Client: What surface of the target does this binder cover?

Consultant: A largely hydrophobic patch of helices and neighbouring loops, with polar residues around its rim. The target is an HPr family phosphocarrier protein from Eubacteriales, and the binder is a helical minibinder of 94 residues.

Client: Here is the target sequence: MMKEIKVSSFKQVKDIVSAAASCECELNVQDLKGVIADAKSILGLMNLDYKHPVKLMGENAEEVEQVYNAVVQ

And here is the starting binder: SDPAAELVRINKRFISFLEEALREAGAGTADEVFRVAERMIRRTPGELGEDLAFLVRQAERVFREQQRRRGRENPSLAHLAEFVRDARRRADRQ

Co-folded model of the target and the binder:
């Protein structure tokens, strides 16, 4: 399962980490350059390039949608 | 302003706080470094201060989990220094 997110603020990065922390499955975020960060790790997320949309990815589609929805609203 | 550049600036500022806290803690524990960092951040007003505090709390969480996976129940200052050094290295590659 994959959803694209345009991250425009630190609040959205906080929302990703906070929502992902409640999830059981592995969740990853990949930037345009192919760098992958654990969505549960603020340090990894802060190192991504957010100039372009990033890809939120995971095997559990419900958890991917849960994190996506927490970020976009 | 440019949101991507703002995130880079926040990340680098956060790492600088951890580096300074490491220097100020001296011979203390890893826990003491995080407390020093939190005290330093309280002097940063507004939303930026709140964002940095969130980052420090999350960094402590990540650090402890990584050390636990490596079998380190009581990680040392050297372990934390390595963690912060790695974070700086990654931030400089942005």
């Amino acid at each position: 399962m994959m959803k694209e997110i345009k991250v425009s603020s630190f609040k959205q990065v906080k929302d990703i980490v906070s929502a992902a922390a409640s999830c059981e499955c592995e969740l990853n975020v990949q930037d345009l350059k192919g760098v992958i960060a654990d969505a549960k790790s603020i340090l990894g997320l802060m190192n991504l390039d957010y100039k372009h949309p990033v890809k939120l990815m995971g095997e559990n589609a419900e958890e991917v949608e849960q994190v996506y929805n927490a970020v976009v609203q | 302003s440019d949101p991507a550049a703002e995130l880079v600036r926040i990340n680098k500022r956060f790492i600088s706080f951890l580096e300074e806290a490491l220097r100020e803690a001296g011979a203390g524990t890893a826990d003491e470094v995080f407390r020093v960092a939190e005290r330093m951040i309280r002097r940063t007003p507004g939303e930026l201060g709140e964002d940095l505090a969130f980052l420090v709390r999350q960094a402590e969480r990540v650090f402890r989990e990584q050390q636990r996976r490596r079998g380190r129940e009581n990680p040392s200052l050297a372990h934390l220094a390595e963690f912060v050094r790695d974070a700086r290295r990654r931030a400089d590659r942005q």

How do they meet?

Consultant: The target's F10, I42, L43 and M46 form the centre of the patch, with K14, N47, Y50 and K51 around it. The binder's first and third helices cover most of this, while its fourth helix and tail reach L43 and N47. All structures and binding effects here are computed predictions, not laboratory measurements.

Client: For the first step, could you tell me whether I10S tends to improve or spoil binding?

Consultant: It is predicted to spoil it badly. In the binder's first helix, I10 rests against the target's F10 and M46. With serine there, the binder cannot be placed reliably, which suggests that this greasy spot needs a hydrophobic side chain.

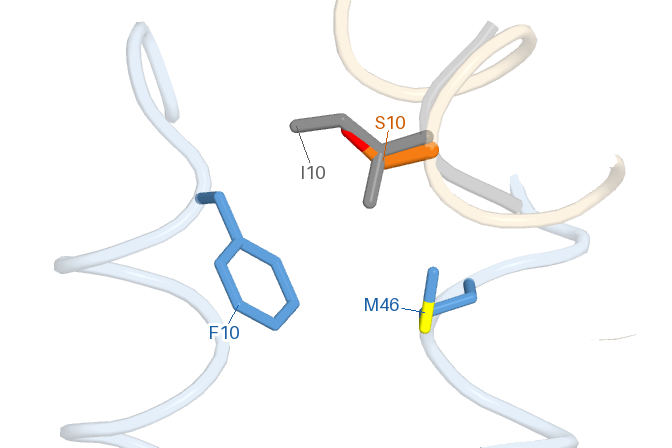
I10S beside target F10 and M46, with the old side chain in gray, the new one in orange and target residues in blue. Here and below, any dashes link polar atoms that lie close in one sampled model; the discussion ignores those that don't recur across predictions.

Client: Does L7Y improve binding?

Consultant: No, predicted binding is far worse. Binder L7, also in the first helix, nestles among the target's F10, V13 and Y50. Tyrosine loses V13, and binder N11 loses its hydrogen bond to the backbone of target M46. The larger ring may keep the helix from seating properly.

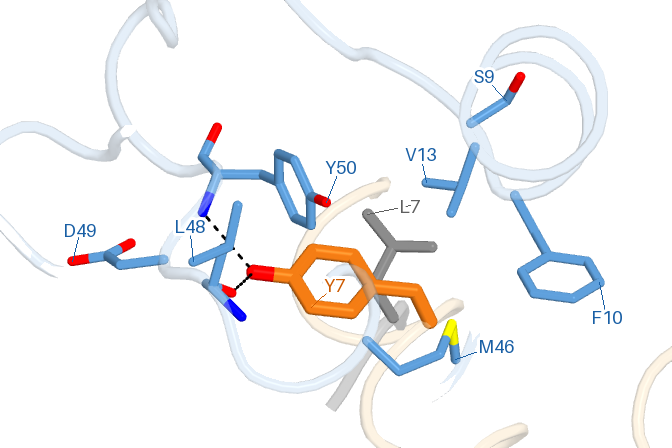
L7Y with nearby target residues, including F10, V13 and Y50.

Client: Would N11T help or hurt the interaction?

Consultant: Hurt, by the prediction. Binder N11 touches target M46 and hydrogen bonds to its backbone and to target N47. Threonine still touches M46 but makes neither bond, probably because its short, branched side chain lacks the reach.

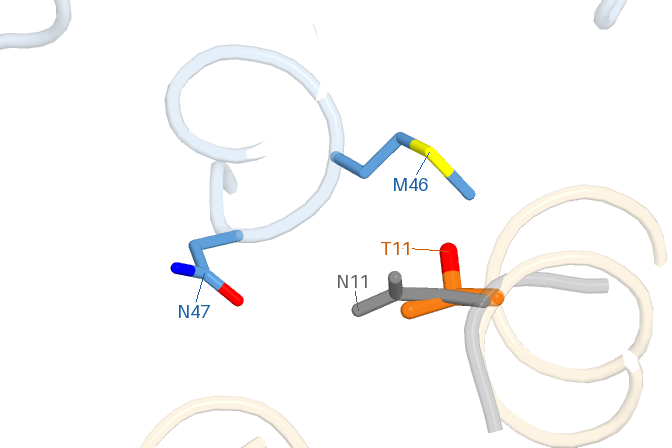
N11T beside target M46 and N47.

Client: Should L77A be avoided?

Consultant: No, it boosts predicted binding and is carried forward in the best design so far. Neither residue at this fourth-helix position has a lasting contact with the target. Elsewhere, binder Q58 gains target V17, while binder F54 and A59 lose target F10 and L43, respectively. These shifts do not clearly explain the gain.

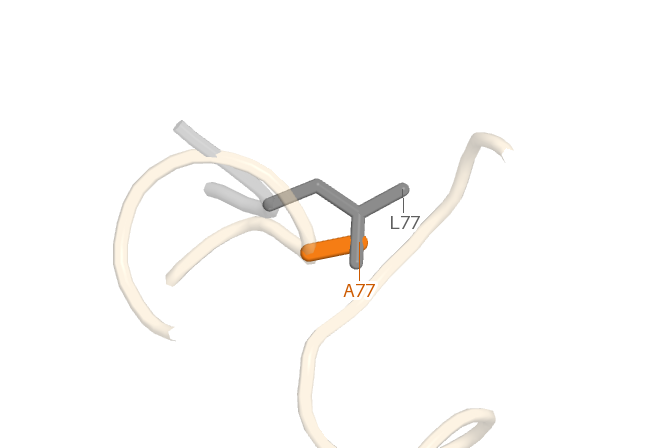
L77A, with no target residue close enough to draw.

Client: Does I10L tend to improve or spoil binding?

Consultant: It seems to do neither in the prediction, so isoleucine stays. Leucine meets the same target residues, F10 and M46, and binder F54 regains target F10. Unlike serine, it preserves size and hydrophobicity, which appear to matter more here than branching.

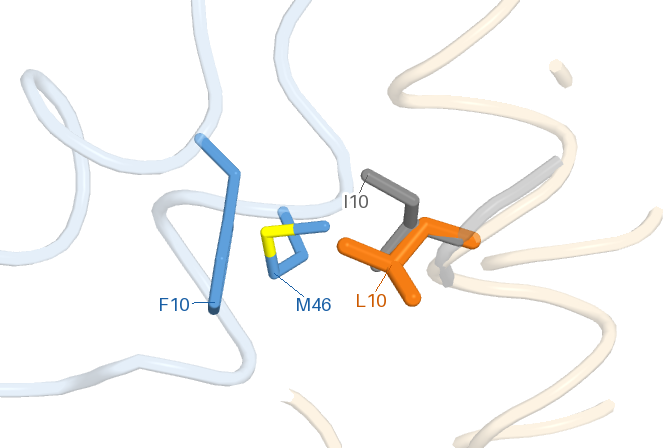
I10L beside target F10 and M46.

Client: Does R90L improve binding?

Consultant: No, it is predicted to be roughly neutral and is not kept. R90, in the binder's fourth helix, lies against target N47, which leucine only grazes. That arginine contact seems to contribute little.

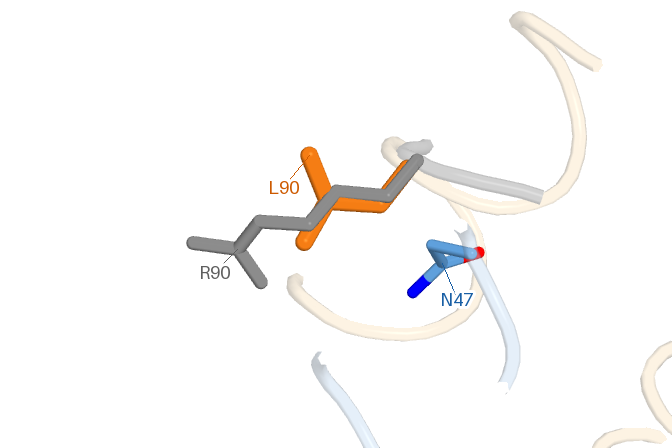
R90L beside target N47.

Client: Would R61E help or hurt?

Consultant: It is expected to hurt. From the binder's third helix, R61 hydrogen bonds to the backbone of target K40, whereas glutamate finds no stable partner. Binder Q58 and V62 also lose target V17 and S41, though other contacts form. A likely reason is that glutamate cannot donate a hydrogen bond to a backbone carbonyl.

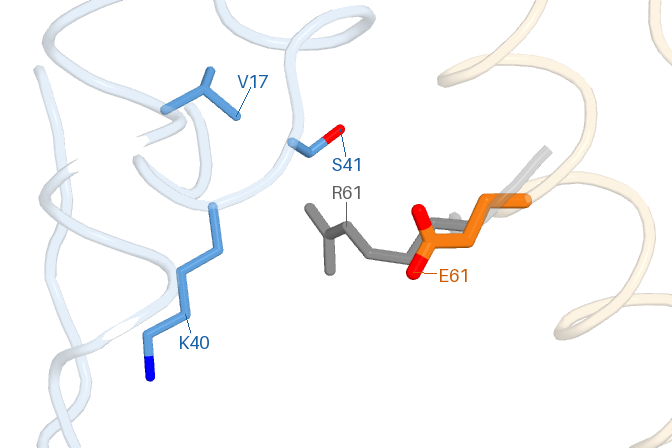
R61E with target V17, K40 and S41.

Client: Should E38R be avoided?

Consultant: Not necessarily; it is neutral in the prediction, and glutamate stays. This position is in the binder's second helix, where neither side chain engages the target, so the reversed charge presumably has little to act on.

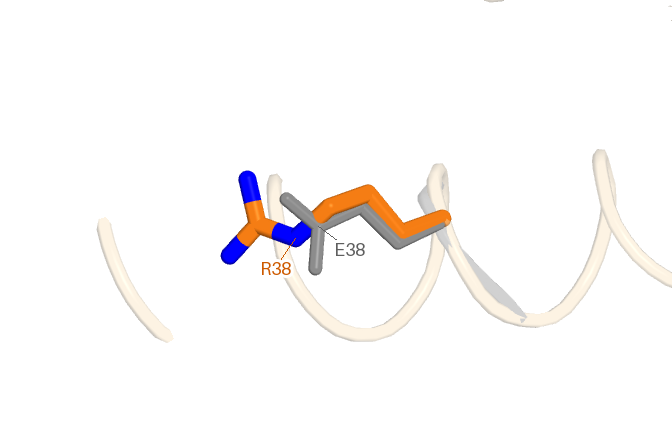
E38R, with no target residue near enough to show.

Client: Could you tell me whether the A4F substitution tends to improve or spoil binding?

Consultant: It tends to spoil modelled binding. A4, near the start of the binder's first helix, sits against the target's loop residues Y50 and K51. Phenylalanine keeps both and adds target D49, so an extra contact is no guarantee of benefit. A bulky ring may be poorly suited to this charged rim.

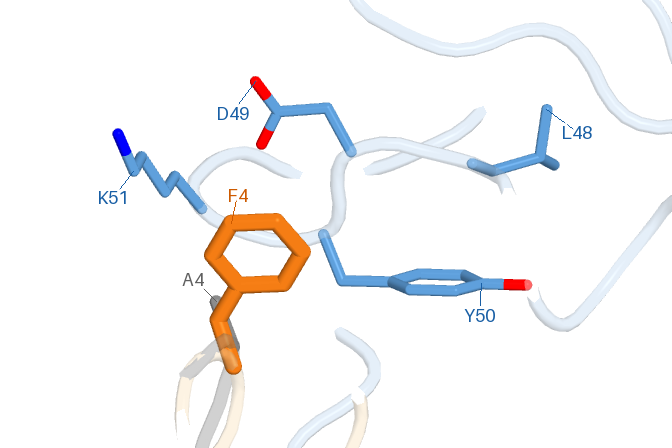
A4F with target L48, D49, Y50 and K51.

Client: Do I10L and N11W together improve binding?

Consultant: Yes, predicted binding improves, and both join L77A in the best design so far. Binder L10 keeps target F10 but loses M46. Binder W11 gives up asparagine's hydrogen bonds and spreads across target L43 and M46. Since I10L alone is neutral, the gain points to tryptophan, whose broad ring probably buries more of the hydrophobic patch.

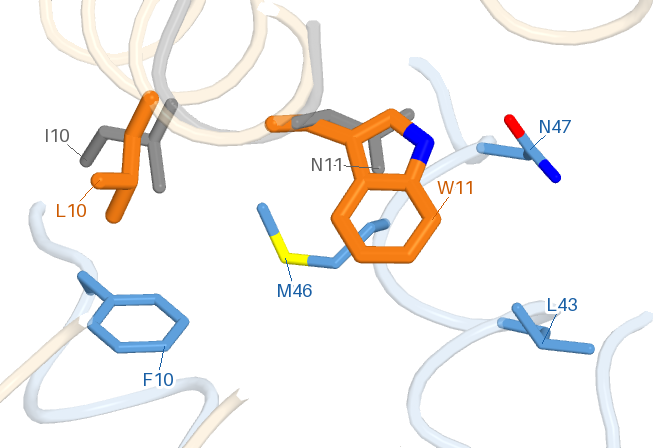
I10L and N11W with target F10, L43, M46 and N47.

Client: Would W11Q help or hurt?

Consultant: It hurts predicted binding greatly. Glutamine restores the hydrogen bonds to target N47 and the M46 backbone, and still touches M46, but it loses L43. Binder L7 and V62 also lose target M46 and L43. Those polar bonds apparently cannot replace the ring's coverage.

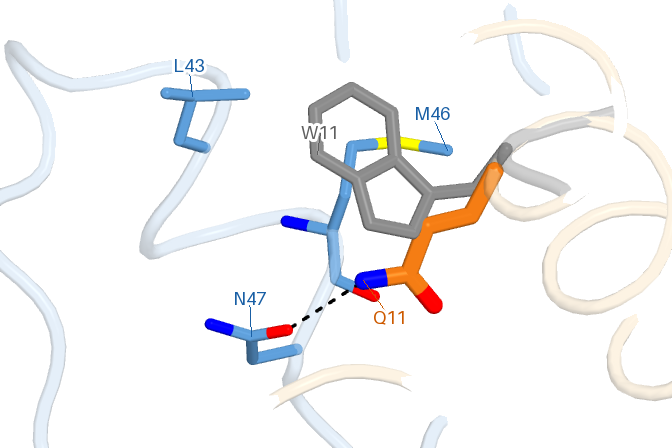
W11Q with target L43, M46 and N47.

Client: Should the combination of L7M and F54N be avoided?

Consultant: Yes, predicted binding drops steeply. Beforehand, binder L7 contacts target F10, V13, M46 and Y50, and F54 in the third helix covers target F10, K14 and V17. Afterwards, no dependable bound arrangement emerges. Replacing an aromatic ring with a small amide is a plausible cause, but this step cannot separate the two substitutions.

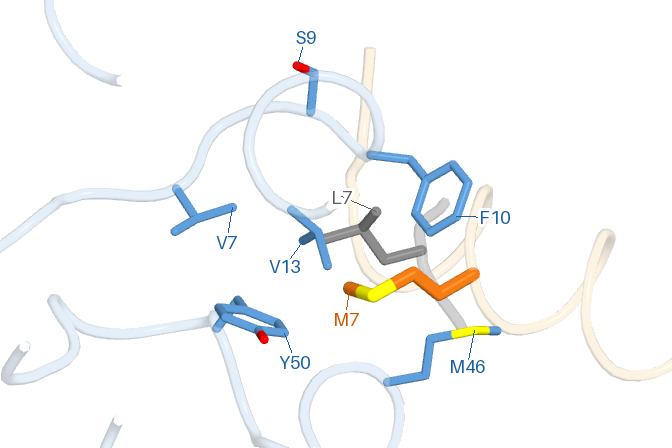
L7M with surrounding target residues, including F10, V13, M46 and Y50.

Client: Is A4P likely to improve or spoil binding?

Consultant: The prediction has it spoiling binding severely. Proline touches target Y50 and K51 just as alanine does, and binder L7 loses target M46, which hardly explains so large a drop. Proline's constrained backbone may distort the start of the helix.

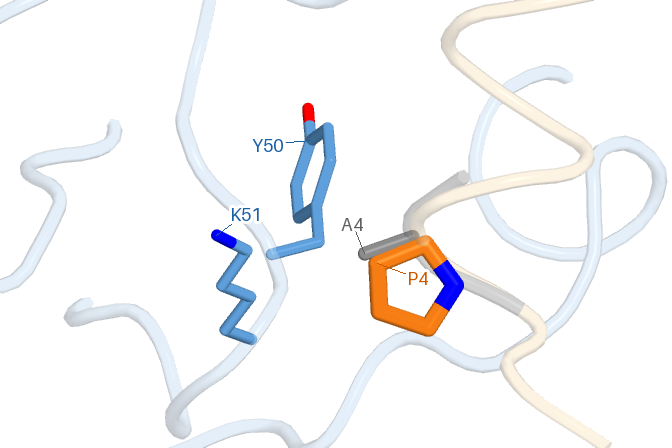
A4P beside target Y50 and K51.

Client: Does L7M paired with W11L improve binding?

Consultant: No, it makes computed binding much worse. Binder M7 retains target F10, V13 and Y50 but loses M46, while binder L11 retains M46 but loses L43. Binder A4 also leaves target Y50 and K51. This fits a need for a broad ring at position 11, although methionine may share the blame.

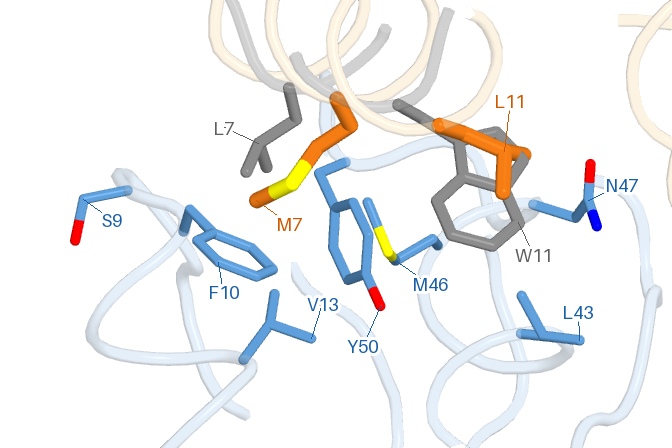
L7M and W11L with target residues including F10, V13, L43, M46 and Y50.

Client: Would D2N with L55Y help or hurt?

Consultant: Neither, really, according to the prediction, and the pair is not kept. D2, in the binder's opening loop, has a salt bridge to target K51 that neutral asparagine loses. In the third helix, L55 touches target F10 and I42, while tyrosine keeps only I42. Contacts along the first helix shift too. The substitutions could each be harmless, or they could offset one another.

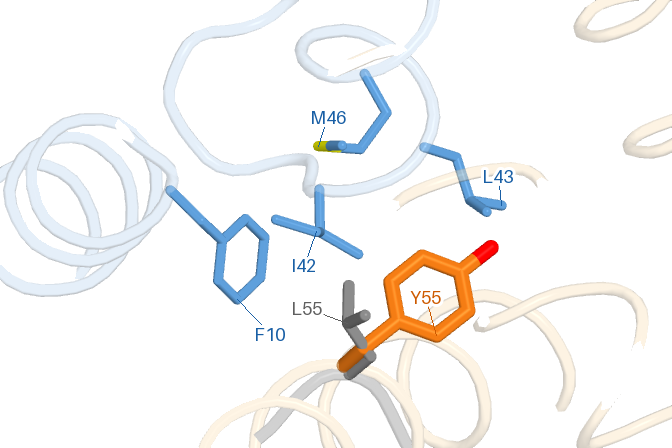
L55Y with target F10, I42, L43 and M46.

Client: Should L55F be avoided?

Consultant: No, it raises predicted binding and becomes part of the best design so far. Phenylalanine keeps target I42 and exchanges F10 for L43. Binder F14 now reaches target F10, and binder W11 reaches target N47, while binder L7 trades target V13 and M46 for S9. The nonpolar ring seems to suit the adjoining I42 and L43 side chains.

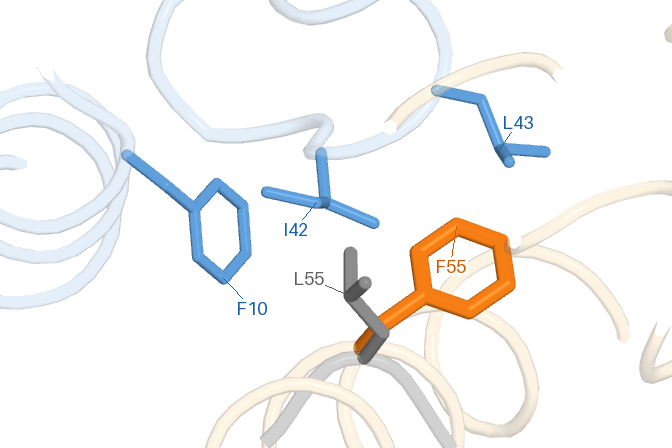
L55F with target F10, I42 and L43.

Client: I would like to know whether F55A tends to improve or spoil binding.

Consultant: It tends to spoil it in the prediction. Where the ring lies against target I42 and L43, alanine only brushes F10 and I42. Binder W11 loses its contact and hydrogen bond with target N47, and binder F14 loses target F10. Some earlier contacts return, but a methyl group probably leaves this space underfilled.

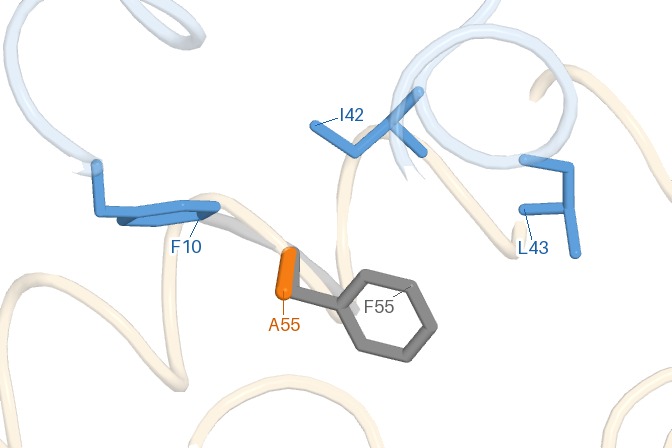
F55A with target F10, I42 and L43.

Client: Do L7F and A59E together improve binding?

Consultant: No, predicted binding is far worse. Binder F7 adds target V7, V13 and M46 to leucine's contacts. In the third helix, A59 only skims target I42 and L43, whereas glutamate hydrogen bonds to their backbone and to target S41. However, binder A4 loses target Y50 and K51, and binder W11 loses target L43. Crowding or a partly buried charge could be responsible; neither substitution appears alone.

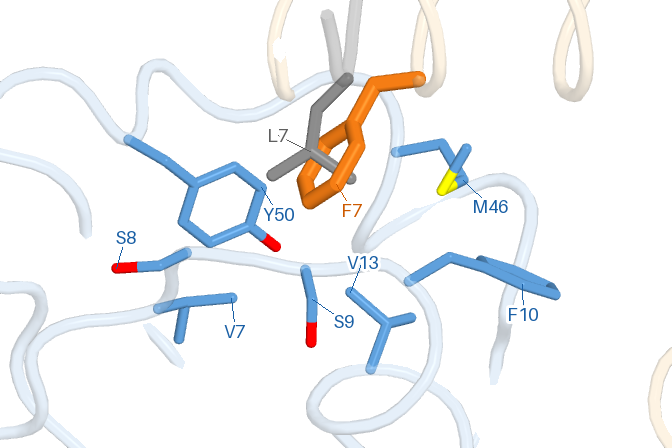
L7F with target residues including V7, F10, V13, M46 and Y50.

Client: Would R90Y help or hurt?

Consultant: It is predicted to hurt. In this design, arginine and tyrosine both make only glancing contact with target N47, so the contacts do not explain the loss.

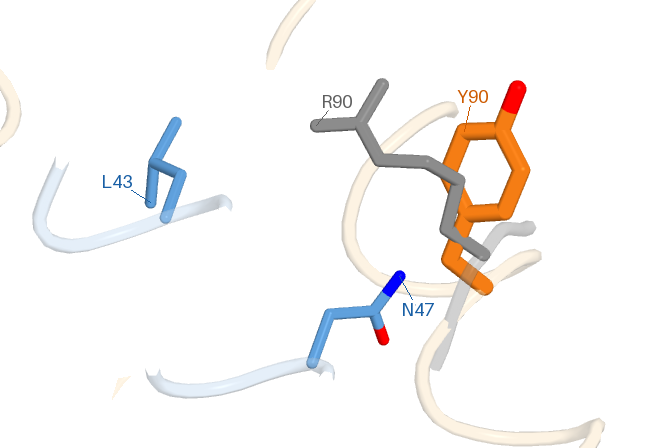
R90Y with target L43 and N47.

Client: Which design ranks best overall?

Consultant: The one carrying I10L, N11W, L55F and L77A. Its predicted binding is far better than that of the start, and its interface is modelled with confidence.

Its sequence is: SDPAAELVRLWKRFISFLEEALREAGAGTADEVFRVAERMIRRTPGELGEDLAFFVRQAERVFREQQRRRGRENPSAAHLAEFVRDARRRADRQ

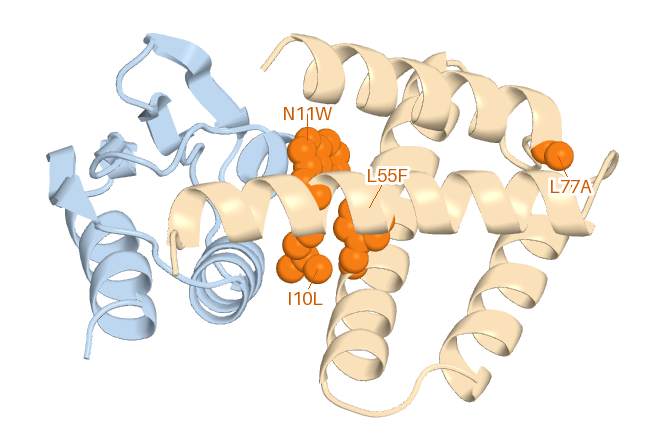
The whole final complex, with the target in pale blue, the binder in pale orange and side chains that differ from the start as orange spheres.

Client: So what does this target want from a binder?

Consultant: The predictions favor hydrophobic cover over the target's F10, I42, L43 and M46. On the binder's first helix, that means leucine at 7, leucine or isoleucine at 10, and tryptophan at 11, with a small alanine at 4 against the rim. On the third helix, they favor phenylalanine at 55 and arginine at 61, which bonds to the backbone of target K40. Binder F14, F54 and D51 also surround target F10, with D51 forming a salt bridge to target K14, though none is varied alone. Away from the interface, alanine is preferred to leucine at binder position 77, for unclear reasons.

The predictions argue against serine at binder position 10, threonine or glutamine at 11, alanine at 55 and glutamate at 61. Added bulk is not a general remedy either: phenylalanine or proline at 4 and tyrosine at 7 or 90 all fare worse. Larger rings are favored at 11 and 55, where they can lie across the target's I42, L43 and M46.